Side-chain swaps in an antibody Fv against FliS

The target is the flagellar secretion chaperone FliS from Thermoanaerobacteraceae.

Target sequence: MAKKDNLHDQYLQTAVATAPPGRLLLMLYDGVIGFLSRAVDALESRNYEEANRFIVRAQEIVSELISTLDMEYEIAQALHKLYDYFNRRLIEANVKKDSTPIHEVQGYLRELREIWAKAVVTVGAGAAPPPHAAGMEV

Starting Fv, with each chain numbered sequentially: VH: EVQLQQSGPELVKPGASVKMSCKASGYFFLFYNMHWNKQSHGKSLEWIGYILPLLLITGYNHKFKGKATLTVDKSSSTAYMDVRTLTSEDSAVYYCGRSGKKEIDYWGQGTTLTVSS VL: DVLMTQTPLSLPVSLGDQASISCRSSQTLLDSNGNNGLEWYLQKPGQSPKLLIYKASNLASGVPDRFSGSGSGTDFTLKISRVEAEDLGVYYCFQSLHSPRTFGGGTKLEIK

Predicted starting complex, target first:
Amino acid sequence: MAKKDNLHDQYLQTAVATAPPGRLLLMLYDGVIGFLSRAVDALESRNYEEANRFIVRAQEIVSELISTLDMEYEIAQALHKLYDYFNRRLIEANVKKDSTPIHEVQGYLRELREIWAKAVVTVGAGAAPPPHAAGMEV
Amino acid sequence: EVQLQQSGPELVKPGASVKMSCKASGYFFLFYNMHWNKQSHGKSLEWIGYILPLLLITGYNHKFKGKATLTVDKSSSTAYMDVRTLTSEDSAVYYCGRSGKKEIDYWGQGTTLTVSS
Amino acid sequence: DVLMTQTPLSLPVSLGDQASISCRSSQTLLDSNGNNGLEWYLQKPGQSPKLLIYKASNLASGVPDRFSGSGSGTDFTLKISRVEAEDLGVYYCFQSLHSPRTFGGGTKLEIK
């Protein structure tokens, strides 16, 4: 499990560094969703140290999404509030060792991910999608 | 290339409703506000309101609340405006326009609405 | 509602002249970030409006540098250093800070 997680993380880091901006956004969403799934599995196994690690990794990616928002875009305020809500719910899940808030956040992330995916197909992955800044870097 | 293609001219009777469209292409439709503006013949423009397609957030000019309704079809990247209970005062050219950062940087070609008995 | 007052209403010019159009708002358009929510549009006959200036002074993409915008707060000016035939039409200022967003009454730039 730890070795598999390390290989996944290395692949994700390499793919992020080389991805066009539209694909980069989708990869960050997939990373958050993936870490939250592992956090749920860890909670079911009562492995609270692993659950904490995966929840914190997910929050780091959500914080990356927040940090790349261009607040000059009108939509950025709404997205910032939504991402802040995700982090608050993930903190609650980690403190209470409760997967219910994780499932809620994953639900929103999956819906947004599908919306982004359709937009990237329609417009092309080479464009930097507002309100996230072009050239997002990890 | 950003394009906003509006539906064709409308000739309608008083008391009816009309629904006009604005089809967007060349950008991330869901992440930009779509505005609607009215221009009566020989007059300035009036801002009607906006819709943000991602979250279906709307904002209306109080003068048009209850008169105009803004909607979108996410799958076709199309914004709609429904104008109800038409009178001759509603005769105008109606423009859609998008914004990302407040300024309306791309405009549709306009839809002419004529309300006549 | 924020009242936007443009002067003059009609501005006859000869080609090559400098033109100056004033826009005054009934409330400040300066936001908490130090930006003015003030745009200028040109509507040529039979066309939709086209963005010229945003944030009071920034030229939109593709707009010639003979256009300039200035002012802050409640008083704004659009200048054209050398009027060309394609500049003719109606100029509107627009405030995007306050709801409802409001247009000025327009200034028609026309040949003498």

All the structures and binding effects described here are predicted by computation, and none has been measured.

Trial 1. We begin with heavy-chain Y32→R, and the Fv is far less likely to bind, by the model. In the starting design this CDR-H1 tyrosine rests against P130, in a loop of the target. With arginine, the Fv cannot be placed reliably, so we have no new contacts to inspect. A flexible, charged side chain may be a poor substitute for a ring here, either against the proline or in supporting its own loop. The starting Fv remains our working design.

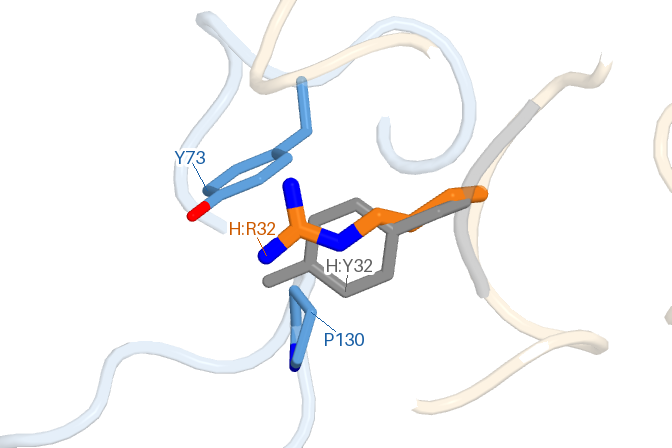
Heavy-chain Y32→R near target Y73 and P130, with the old side chain in gray, the new one in orange and target residues in blue. Throughout, dashed lines are the polar contacts of just the one model drawn; only those that persist from model to model count as bonds in the text.

Trial 2. With heavy-chain G100→A + light-chain S96→T, predicted affinity is higher. The CDR-H3 glycine makes a backbone-to-backbone hydrogen bond with target E74. Alanine keeps that bond and adds a methyl group that lies against target Y73. Light-chain position 96, in CDR-L3, has no lasting contact with the target as either residue. Elsewhere, heavy-chain L54 reaches target L112, while heavy-chain Y32 leaves target P130, so that contact is evidently dispensable. The added methyl is a plausible source of the gain, but we cannot separate the swaps. Both enter the working design.

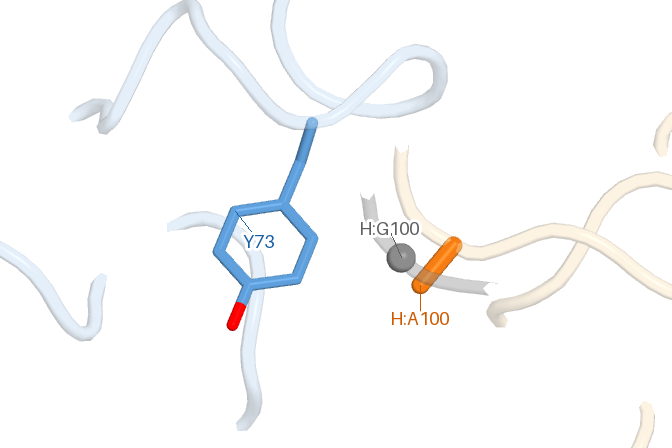
Heavy-chain G100→A beside target Y73.

Trial 3. Heavy-chain F31→N makes the modelled interaction much weaker. This CDR-H1 phenylalanine touches a broad nonpolar patch on the target: I75, I115, W116 and A119 in the helices, and P129 and P130 in a loop. Asparagine retains only W116 and P130, adding a hydrogen bond to the P130 backbone. Heavy-chain L54 picks up target L79, but heavy-chain A100 loses its backbone bond to target E74. A small amide apparently cannot repay the loss of a well-buried ring, even with a new hydrogen bond. We keep phenylalanine.

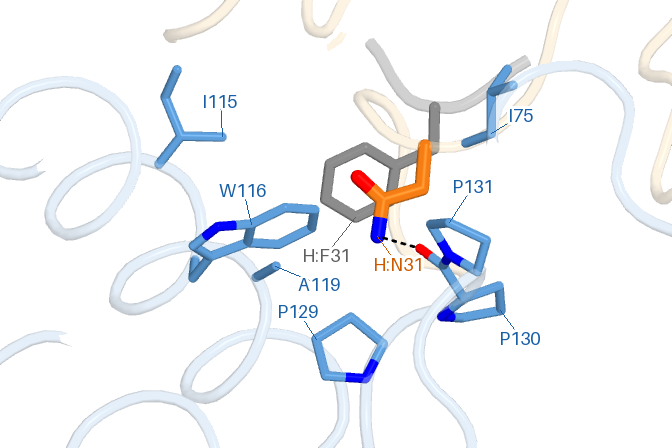
Heavy-chain F31→N among target I75, I115, W116, A119, P129, P130 and P131.

Trial 4. For heavy-chain L55→N + light-chain R101→Y, predicted binding is sharply reduced. In the working design, the CDR-H2 leucine leans on target A78, and the CDR-L3 arginine forms a salt bridge with target E74. The variant yields no dependable model of the complex. One swap puts a polar group at a nonpolar contact, and the other takes away a positive partner for the glutamate. Either could be responsible, and neither is carried forward.

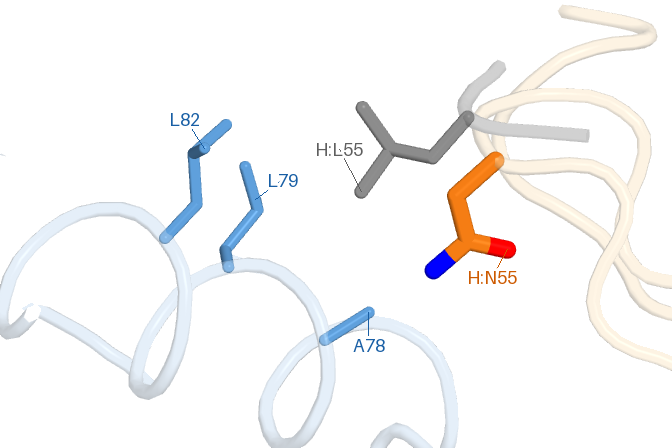
Heavy-chain L55→N facing target A78, L79 and L82.

Trial 5. After heavy-chain K102→G, the Fv is predicted to bind more tightly. The CDR-H3 lysine lies against target E74, but despite their opposite charges it makes no salt bridge there. Glycine instead hydrogen-bonds to E74 through its backbone. Removing the side chain probably gives the loop the room or flexibility to offer that bond. Heavy-chain F28 loses contact with target K118, yet the balance is favorable, and this swap is made alone, so it earns the credit. G102 joins the working design.

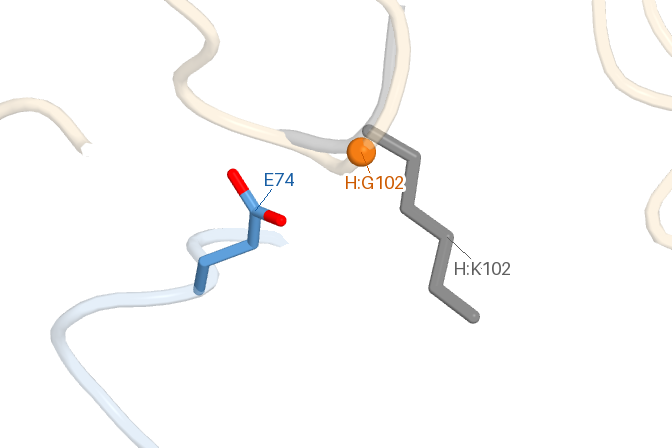
Heavy-chain K102→G next to target E74.

Trial 6. Next comes heavy-chain F31→W + A100→D, and predicted affinity is lower. Tryptophan holds on to target I75, W116 and A119, but loses the phenylalanine's contact with I115. Aspartate preserves both the packing on target Y73 and the backbone bond to target E74. The contacts change little and only partly explain the result. The larger ring may fit less neatly, or the new negative charge may sit badly near target E72 and E74. The working design stays as it is.

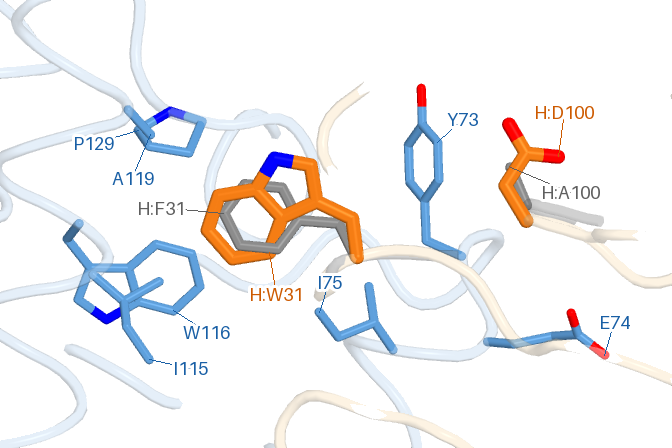
Heavy-chain F31→W + A100→D with target Y73, E74, I75, I115, W116, A119 and P129.

Trial 7. Heavy-chain F28→D + S99→V leaves the Fv much less likely to bind, by the model. Before the swaps, the CDR-H1 phenylalanine covers target A119 and T122, and the CDR-H3 serine hydrogen-bonds to target E74. Afterward, the Fv has no well-defined position on the target. Aspartate brings charge to a largely nonpolar stretch of helix, and valine lacks the hydroxyl that serine offers the glutamate. Both look like mismatches, though we cannot apportion the loss. We drop the pair.

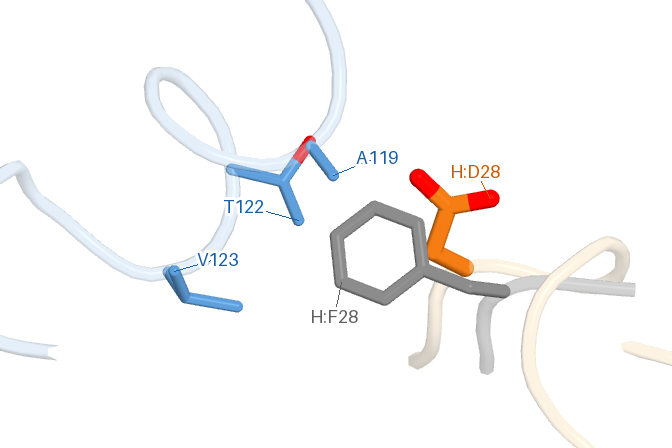
Heavy-chain F28→D near target A119, T122 and V123.

Trial 8. With heavy-chain K101→S + G102→D, the modelled interaction gets far weaker. The CDR-H3 lysine packs along target E72 and Y73 and forms a salt bridge with E72, while the glycine supplies its backbone bond to target E74. No trustworthy pose emerges for the variant. Together the swaps remove a positive charge and add a negative one opposite the target's glutamates, so repulsion is a reasonable explanation. Aspartate may also crowd the loop. K101 and G102 stay.

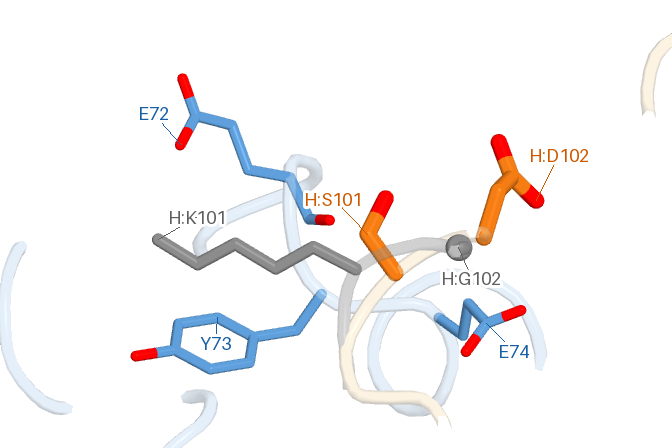
Heavy-chain K101→S + G102→D, laid onto the earlier design's pose, with target E72, Y73 and E74.

Trial 9. For heavy-chain F28→I + L54→I, predicted binding is improved. At position 28, isoleucine keeps target A119 and gives up T122. At position 54, in CDR-H2, it keeps the leucine's contacts with target I75, L112 and I115 and also reaches W116. Isoleucine is the same size as leucine but branches nearer the backbone, which may suit this hollow between helices. We cannot say which swap helps, though position 28 evidently can do without a ring. Both go into the working design.

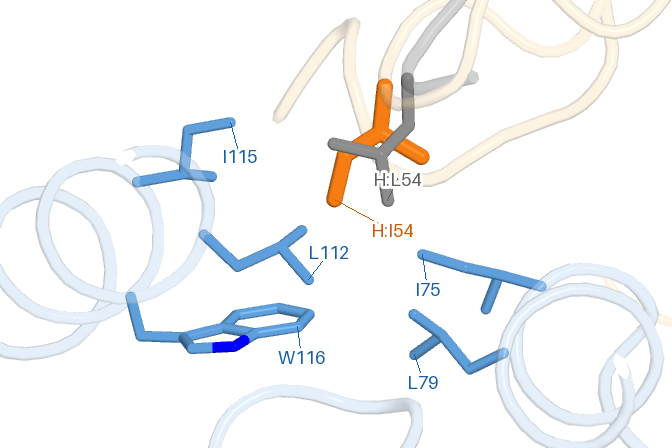
Heavy-chain L54→I among target I75, L79, L112, I115 and W116.

Trial 10. The Fv carrying heavy-chain L52→D + light-chain R101→K is predicted to bind much more weakly. The CDR-H2 leucine normally sits against target I75, and the arginine pairs with target E74. With these swaps, the arrangement of the complex is uncertain. Burying aspartate against an isoleucine would be costly. Lysine preserves the positive charge, but is shorter than arginine and may not reproduce its hydrogen bonds. Because the swaps come together, we do not learn whether lysine alone would serve. Both are set aside.

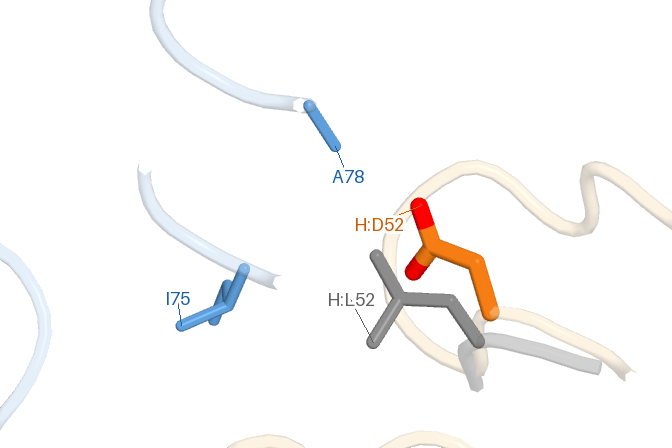
Heavy-chain L52→D, laid onto the earlier design's pose, with target I75 and A78.

Trial 11. Heavy-chain I54→F + L55→F gives a lower predicted affinity. At position 54, phenylalanine touches the same target residues as isoleucine: I75, L112, I115 and W116. At position 55, it adds target L79 to the leucine's A78 and L82. Heavy-chain I28 also gains target T122, and light-chain K55, in CDR-L2, gains a salt bridge with target E72. These extra contacts do not explain a decline. Perhaps adjacent rings strain the fit against the helices. We retain I54 and L55.

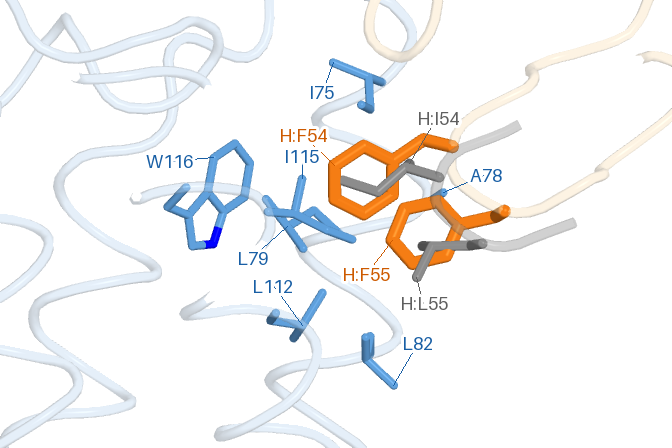
Heavy-chain I54→F + L55→F against target I75, A78, L79, L82, L112, I115 and W116.

Trial 12. When we make heavy-chain L30→Y + L55→F, predicted binding is reduced. Tyrosine at CDR-H1 position 30 touches target I115, just as leucine does. F55 extends beyond target A78 and L82 to L79 and L112, and heavy-chain I28 gains target T122. However, heavy-chain I54 loses target L112, and heavy-chain F31 loses target P129 and P130. The added bulk seems to displace its neighbors' packing. F55 appears in both this variant and the previous one, which makes it a suspect, but it has not been tested alone. The working design is unchanged.

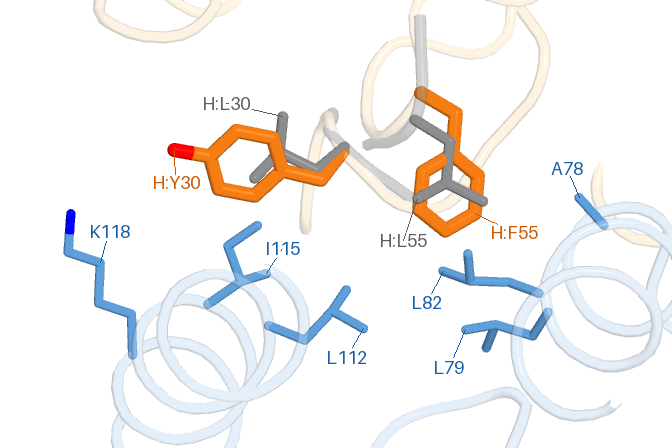
Heavy-chain L30→Y + L55→F with target A78, L79, L82, L112, I115 and K118.

Trial 13. Under heavy-chain L30→F + G102→A, the modelled interaction becomes much weaker. Phenylalanine keeps the leucine's contact with target I115 and adds no other. Alanine only grazes target E74, and the glycine's backbone hydrogen bond is gone. Heavy-chain L55 also loses target L82, while light-chain K55 gains a salt bridge with target E72. Even a methyl group may be too much at position 102, which would fit the results with lysine and aspartate, although the ring at position 30 could share the blame. We keep neither swap.

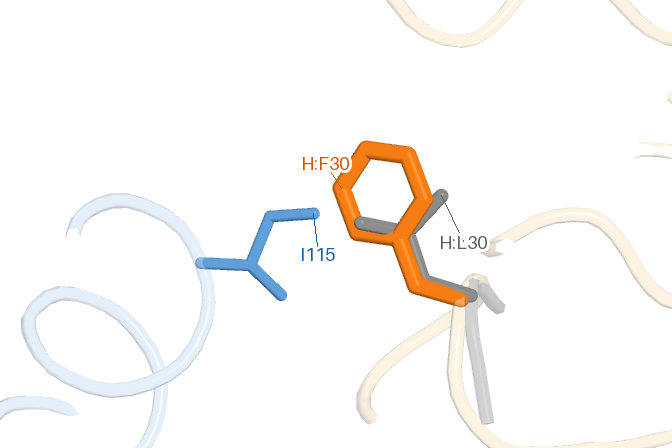
Heavy-chain L30→F beside target I115.

Trial 14. With heavy-chain A100→M + K101→W, predicted affinity is far lower. In the working design, alanine tucks against target Y73 and bonds to the E74 backbone, while lysine lies along target E72 and Y73 and pairs with the E72 charge. The variant's binding geometry is too uncertain to read. Tryptophan cannot make that salt bridge, and both new side chains may crowd a loop that approaches the target backbone closely. These swaps are not kept.

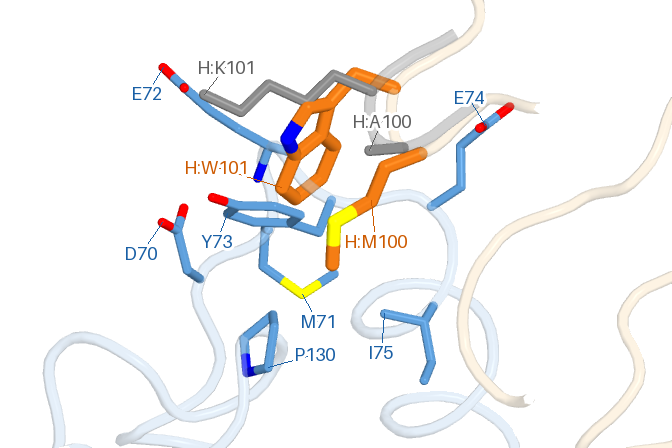
Heavy-chain A100→M + K101→W, laid onto the earlier design's pose, with target D70, M71, E72, Y73, E74, I75 and P130.

The best design overall is the one from trial 9, carrying heavy-chain F28→I + L54→I + G100→A + K102→G and light-chain S96→T. It is predicted to bind much more tightly than the starting Fv, and its interface is modelled with confidence.

Final sequence: VH: EVQLQQSGPELVKPGASVKMSCKASGYIFLFYNMHWNKQSHGKSLEWIGYILPILLITGYNHKFKGKATLTVDKSSSTAYMDVRTLTSEDSAVYYCGRSAKGEIDYWGQGTTLTVSS VL: DVLMTQTPLSLPVSLGDQASISCRSSQTLLDSNGNNGLEWYLQKPGQSPKLLIYKASNLASGVPDRFSGSGSGTDFTLKISRVEAEDLGVYYCFQTLHSPRTFGGGTKLEIK

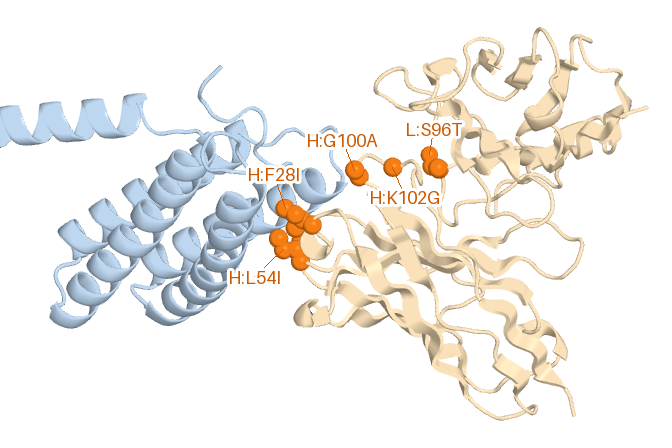
The whole final complex, with the target in pale blue, the Fv in pale orange and side chains that differ from the start as orange spheres.

So what does FliS want from a binder? On its nonpolar surface, the predictions favor hydrophobic side chains that fit closely. Heavy-chain F31 spans target I75, I115, W116, A119 and the loop prolines, and heavy-chain I54 sits among target I75, L112, I115 and W116. Around them, aliphatic residues are favored: heavy-chain I28 on target A119, L30 on target I115, L52 on target I75, and L55 on target A78 and L82.

At the acidic stretch from target E72 to E74, the predictions favor hydrogen bonds and well-placed positive charge. Target E74 receives hydrogen bonds from heavy-chain N33 and S99 and from the backbones of heavy-chain A100 and G102, plus a salt bridge from light-chain R101. Heavy-chain K101 pairs with target E72. Small residues suit this close approach, with alanine at heavy-chain position 100 and glycine at 102.

The predictions argue against polar or charged residues on the nonpolar patch, arginine at heavy-chain position 32, acidic or bulky replacements in CDR-H3, and rings at heavy-chain positions 30, 54 and 55. Most of these warnings come from paired swaps, so they are less certain for any single position. Against this target, the modelled interaction seems to depend more on how well a side chain fits than on how many residues it touches.